Biochemist: The target is YscG, a type 3 secretion chaperone from Yersinia enterocolitica. Its helical surface mixes greasy side chains with charged and polar ones. How can a nanobody cover the former without stranding the latter away from water?

The target sequence: MKYKLNVLLAEIALIGTGNHCHEEANCIAEWLHLKGEEEAVQLIQLSSLMNRGDYASALQQGNKSTYPDLEPWLALCEYRLGLGNALESRLNRLATSQDPRIQTFVNGMKEQLKT

The starting nanobody: EVQLVESGGGVVQPGGSLRLSCAASGFTFSSNSMYWYRQAAGIERELIASILSSGKTAYVKSVKGRFTISRDNSENTMYLQMNSLRAEDTGLYYCAKDKDGVFPGLVAFGPYFAYWGQGTLVTVSS

In silico complex, binder last:
């Protein structure tokens, strides 16, 4: 029950960052911080920066984190910034992941880059 | 309008098999990655299998070797063959596709990045 609420709030905040509701998303992130949901907080903050076009700040902030689920978002930032060497290095490191979500993302991005 | 309609769920005994289908419309099926998720009661939806437009597949450990994802681009349909079913496989099974403009595979990191079907129920019970 309690895990459902925190997940729902994080999803609402992410939707908000895609619809110009950055202050509202931040309020949710502050509540999630009080609940110890730091990975969700980081994702909401990254999404807010990325939706405002600030991929450089998003990448810099995200690189200070060790959360594996942020890796696809950081790769997207590198793609948007034209940082081809950094992107290739990240994808190669992630290619050995045993997480099928990461495997799917890496394979999909590599296929997209060939076109 | 994107539509995803799951079918093929039902009640089956442990060790049994089921084949799920996801009929897709409203987009170019052959150029899209597709995903199967499941949701047990009281648990978040979890990715269980993916198939890229290239046909490349990935599975979570709990289903690898038992489930097979496949696609038929001529019928705009994705399948999940489920063998050696266990009680813990009970749940709602959803198909999903990435939203337009979202980089392939991001759906695995949040449901807001995807279109979803309504789900088909699989019950494994003796």
């Amino acid at each position: 029950m309690k895990y459902k609420l925190n997940v729902l709030l994080a999803e609402i905040a992410l939707i908000g960052t895609g619809n110009h509701c950055h202050e509202e998303a931040n309020c949710i992130a502050e509540w999630l911080h009080l609940k110890g949901e730091e990975e969700a907080v980081q994702l909401i903050q990254l999404s807010s920066l990325m939706n405002r076009g600030d991929y450089a700040s998003a990448l810099q902030q995200g690189n200070k984190s060790t959360y594996p689920d942020l890796e696809p978002w950081l790769a997207l930032c590198e793609y948007r910034l034209g940082l081809g060497n950094a992107l290739e290095s990240r994808l190669n490191r992630l290619a050995t992941s045993q997480d099928p979500r990461i495997q799917t993302f890496v394979n999909g991005m590599k296929e997209q880059l060939k076109t | 309008e994107v539509q995803l309609v799951e079918s093929g769920g039902g009640v089956v005994q442990p060790g049994g098999s089921l084949r799920l289908s996801c009929a897709a419309s409203g987009f170019t099926f052959s150029s899209n990655s597709m995903y199967w998720y499941r949701q047990a009661a009281g648990i978040e939806r979890e990715l269980i299998a993916s198939i890229l437009s290239s046909g490349k597949t990935a599975y979570v450990k709990s289903v690898k070797g038992r489930f097979t994802i496949s696609r038929d681009n001529s019928e705009n349909t994705m399948y999940l063959q489920m063998n050696s079913l266990r009680a813990e496989d009970t749940g709602l099974y959803y198909c999903a596709k990435d939203k337009d403009g979202v980089f392939p595979g991001l759906v695995a990191f949040g449901p807001y990045f995807a279109y979803w079907g309504q789900g088909t129920l699989v019950t494994v019970s003796s």

Structural biologist: Every structure and outcome here is computed, not measured. The starting design has no reliable pose. Each round is compared with the incumbent, the best design so far. Mutations are always in the binder, which is numbered sequentially rather than by an antibody scheme.

Biochemist: Take V107S+A108N, in CDR3, with no earlier contacts to go on. Is predicted binding up, down or flat?

Structural biologist: Far up, and this becomes the incumbent. Asn108 rests against the target's Arg101, while Ser107 finds no consistent partner. Removing an exposed valine or gaining that contact may help, but the effects cannot be separated.

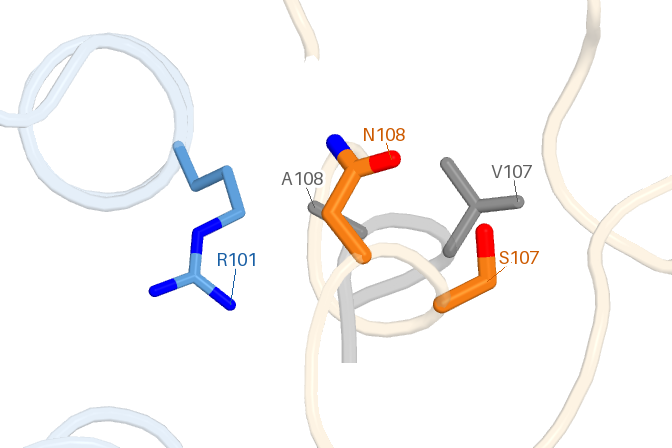
V107S+A108N beside target Arg101, with old side chains gray, new ones orange and target residues blue. Only one of the repeated predictions is pictured each time, with dashes for its possible hydrogen bonds; a bond that most other predictions lack is treated as absent in the text.

Biochemist: Choose a label for A58N+Y112D: beneficial, detrimental or neutral. Ala58 in CDR2 grazes target Pro100, Gln103 and Thr104; Tyr112 in CDR3 lies against target Glu11 and Leu14.

Structural biologist: About neutral in the prediction, so the incumbent stays. Asn58 remains peripheral, and Asp112 meets target Ile15. Binder Leu106 leaves target Trp73, but new contacts, including binder Tyr35 with target Thr104, may compensate.

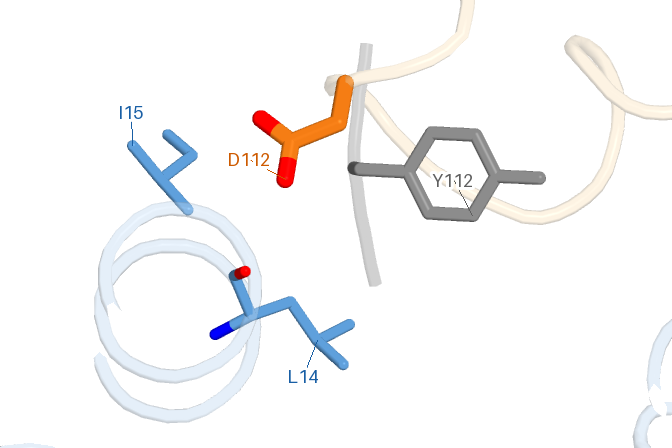
Y112D with target Leu14 and Ile15, the old binder laid onto the new pose.

Biochemist: Does N108W+F113R disrupt association? Asn108 touches target Arg101, and Phe113 has no regular partner.

Structural biologist: Yes, predicted association suffers. Trp108 keeps that contact and adds a backbone hydrogen bond to it, while Arg113 hydrogen-bonds to target Tyr3 and touches Glu11. These gains don't explain the decline, and the pair is dropped.

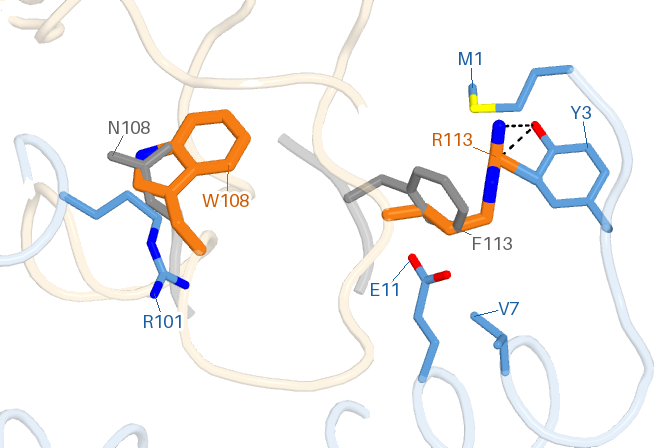
N108W+F113R with target Tyr3, Glu11 and Arg101.

Biochemist: What is your best estimate for A58W+F103W: does it strengthen, weaken or preserve binding? Ala58 is peripheral, whereas Phe103 in CDR3 sits against target Leu76, Phe105, Gly108, Met109 and Gln112.

Structural biologist: It weakens binding, by this estimate. Trp58 lies along target Gln103, Thr104 and Asn107, and Trp103 trades target Gly108 for Tyr79. Binder Lys56 leaves target Asn107 for a salt bridge with Glu111, and binder Val60 loses target Pro100. The added bulk may displace useful packing. Neither mutation stays.

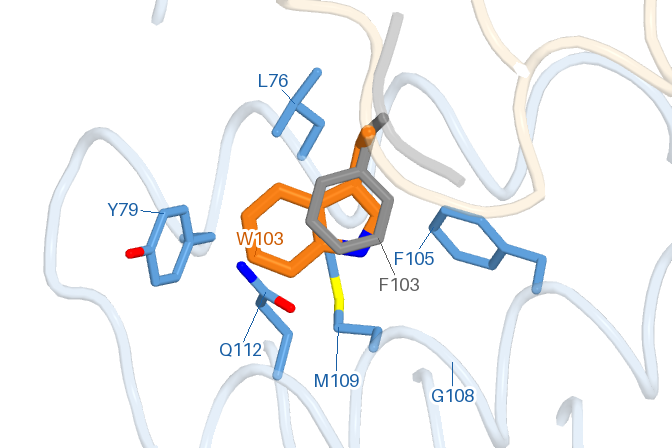
F103W among target Leu76, Tyr79, Phe105, Met109 and Gln112.

Biochemist: Up, down or flat after L52N+K99N? Leu52 in CDR2 leans on target Asn107; Lys99 in CDR3 has no lasting contact.

Structural biologist: Predicted binding is far down, with no dependable pose left, so the incumbent stands. Losing leucine's nonpolar surface is a plausible cause, though the lysine replacement could contribute.

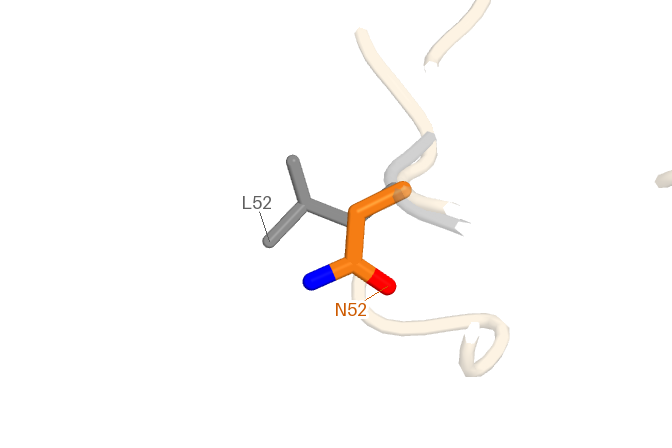
L52N, the old binder laid onto the new pose, with no target residue close enough to draw.

Biochemist: Which label fits A58H+G105S? Ala58 still skims its patch, and Gly105 in CDR3 just brushes target Thor104.

Structural biologist: Strongly detrimental, as modelled, and not kept. Again the binder cannot be placed reliably. Glycine may permit a loop shape that serine resists, or histidine may fit poorly.

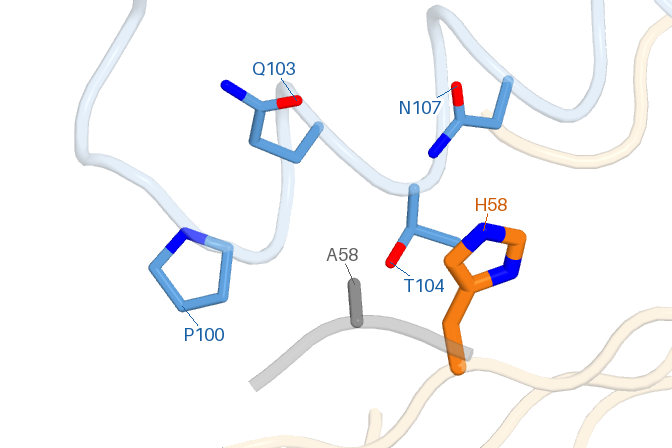
A58H with target Pro100, Gln103, Thor104 and Asn107.

Biochemist: Does N108L alone disrupt association? It replaces the asparagine lying against target Arg101.

Structural biologist: No, association is predicted to improve, making this the incumbent. Leu108 touches both Arg101 and Thr104 on the target, and binder Glu44 gains a hydrogen bond to target Tyr3. Leucine probably suits arginine's hydrocarbon stem and threonine's methyl group: even polar residues offer nonpolar surface.

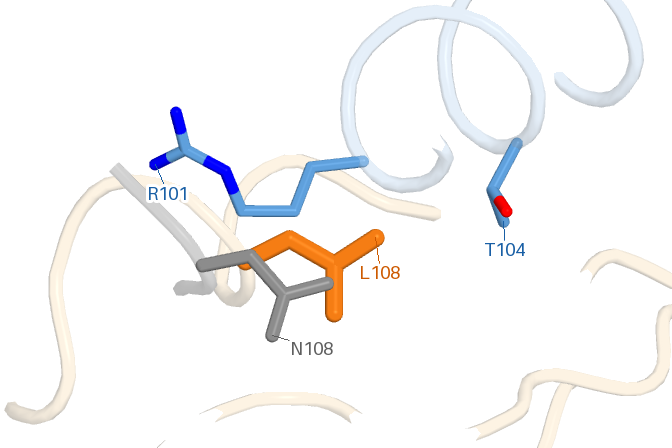
N108L with target Arg101 and Thr104.

Biochemist: Would you expect A58S+P104N to strengthen, weaken or preserve binding? Ala58 has only its glancing contacts, and Pro104 in CDR3 lightly touches target Phe105 and Gln112.

Structural biologist: Weaken it greatly, by this estimate, so both are discarded. Ser58 hydrogen-bonds to target Thr104, but binder Ser50 loses its own bond there, and binder Leu47 leaves target Arg101. Asn104 meets target Leu76. The serines may compete, and removing proline may loosen the loop.

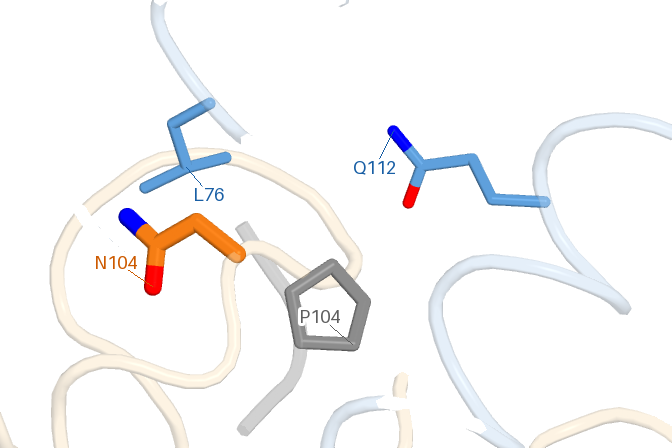
P104N with target Leu76 and Gln112.

Biochemist: D98P+A114L changes two CDR3 residues that have no stable hold on the target. Up, down or flat?

Structural biologist: Up, in the prediction, and both join the incumbent. Neither new residue engages the target consistently, and the bond from binder Glu44 to target Tyr3 disappears. Contacts don't account for the gain; a better-supported loop is one possibility.

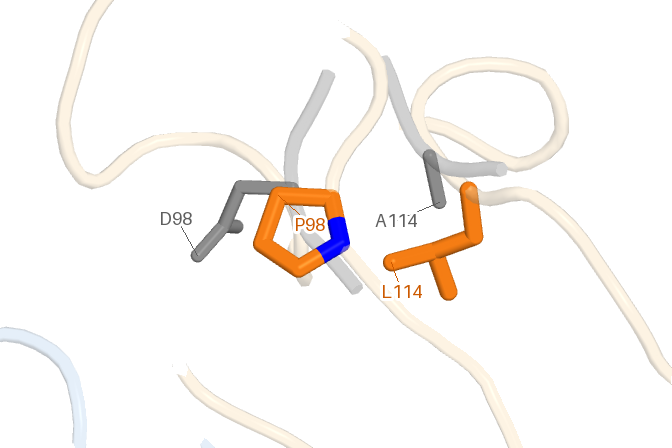
D98P+A114L, with no target residue near enough to draw.

Biochemist: Is L106W beneficial, detrimental or neutral? Leu106 nestles against target Pro72, Trp73 and Leu76.

Structural biologist: Detrimental to computed binding, so leucine stays. Trp106 keeps those partners and adds target Met50 and Phe105, while binder Tyr112 exchanges target Ile15 for Tyr3. The larger ring may reach farther at the expense of the surrounding loop's fit.

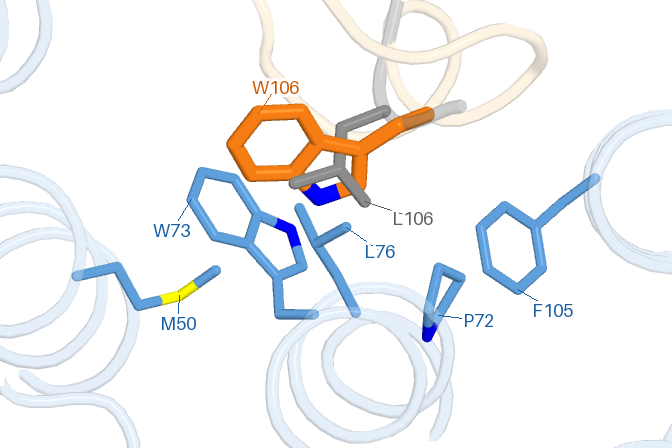
L106W with target Met50, Pro72, Trp73, Leu76 and Phe105.

Biochemist: Does F103L+G105L disrupt association? In this incumbent, Phe103 contacts target Met50, Asn51, Trp73 and Leu76, and Gly105 grazes target Phe105.

Structural biologist: Yes, modelled association is weaker, and the incumbent holds. Leu103 retains only target Leu76, although Leu105 reaches target Phe105, Gly108 and Met109. The cost could be lost aromatic coverage, lost glycine flexibility or both.

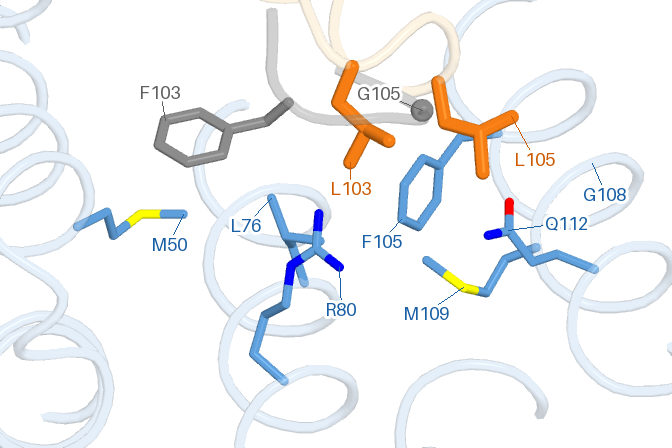
F103L+G105L with target Met50, Leu76, Phe105, Gly108 and Met109.

Biochemist: Your estimate for L106Y+P111K: stronger, weaker or preserved? Leu106 occupies the patch around target Trp73, and Pro111 touches target Glu11.

Structural biologist: Weaker predicted binding, so neither is retained. The pose shifts: Tyr106 meets target Leu14 and hydrogen-bonds to Ser47 and Trp73, while Lys111 has no settled partner. Binder Leu108 loses target Arg101, and binder Phe113 loses target Trp73. As with tryptophan, a large aromatic at 106 may fit poorly, though losing proline could matter too.

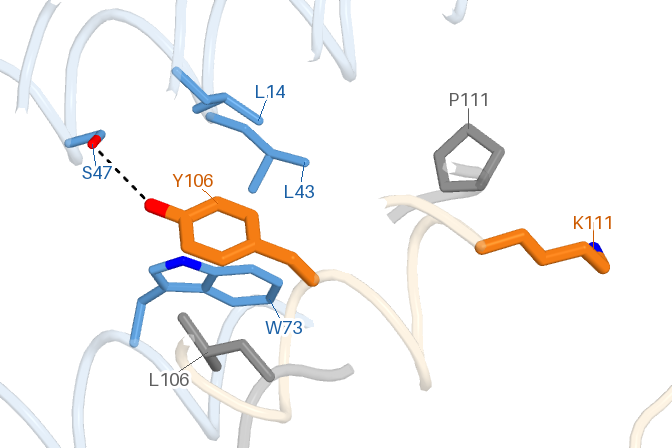
L106Y+P111K with target Leu14, Leu43, Ser47 and Trp73, the old binder laid onto the new pose.

Biochemist: L108G removes the side chain spanning target Arg101 and Thr104. Is binding up, down or flat?

Structural biologist: Down, as predicted, so Leu108 remains. Gly108 makes a backbone hydrogen bond to target Arg101, but the packing is gone, and binder Phe103 loses target Leu76. This suggests that leucine's nonpolar bulk is worth more here than that bond.

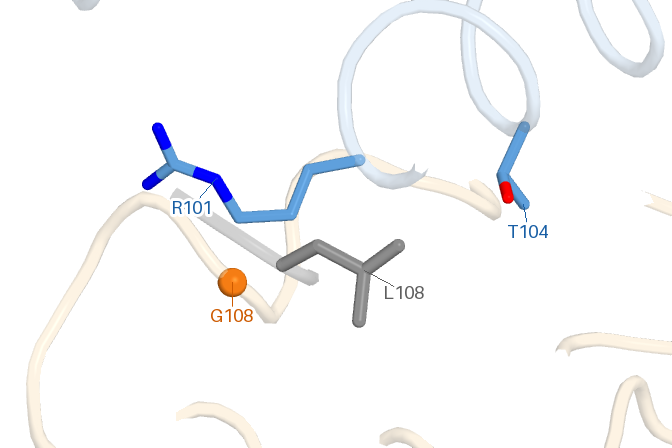
L108G with target Arg101 and Thr104.

Biochemist: How would you label K56R+L114A? Lys56 in CDR2 rests on target Asn107, and Leu114 has no persistent target contact.

Structural biologist: Detrimental, by the prediction, and not adopted. Arg56 keeps target Asn107 and adds a hydrogen bond to it, while Ala114 also lacks a partner. The contacts leave the loss unexplained. Leu114 may support the loop, but no round isolates it.

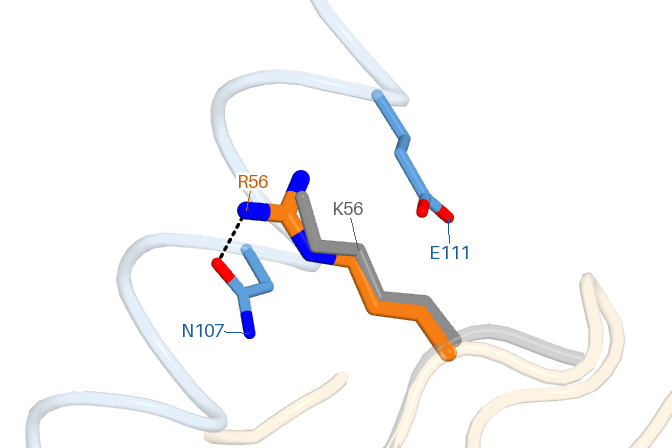
K56R with target Asn107 and Glu111.

Biochemist: Which design is best overall?

Structural biologist: The one carrying D98P+V107S+A108L+A114L. Its predicted binding is far better than the start's, and its interface is modelled with confidence.

Its sequence: EVQLVESGGGVVQPGGSLRLSCAASGFTFSSNSMYWYRQAAGIERELIASILSSGKTAYVKSVKGRFTISRDNSENTMYLQMNSLRAEDTGLYYCAKPKDGVFPGLSLFGPYFLYWGQGTLVTVSS

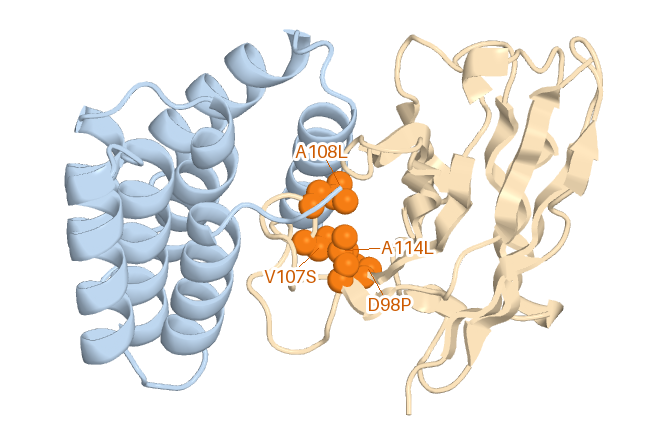
The final complex, target pale blue and binder pale orange, with side chains that differ from the start as orange spheres.

Biochemist: So what does this target want from a binder?

Structural biologist: The predictions favor a hydrophobic CDR3 with well-matched side-chain sizes. Binder Phe103 and Leu106 cover the patch around target Trp73 and Leu76, with binder Phe113 also meeting that tryptophan. Binder Leu108 and Phe109 lie against target Arg101, and binder Pro111 and Tyr112 meet the helix bearing target Glu11. The clearest evidence is for leucine, which beats tryptophan at 106, and asparagine and glycine at 108.

Outside that loop, the favored design uses small hydroxyl groups, Ser50 and Ser54, to hydrogen-bond to target Thr104 and Glu111 respectively. Binder Leu52 and Lys56 rest on target Asn107, and the binder's framework Leu47 and Val60 cover target Pro100.

Less certainly, since these mutations come in pairs, the predictions favor keeping the binder's Leu52, Pro98, Phe103, Pro104, Gly105 and Leu114. They argue against enlarging side chains that already fit, and against trading nonpolar packing for an extra hydrogen bond.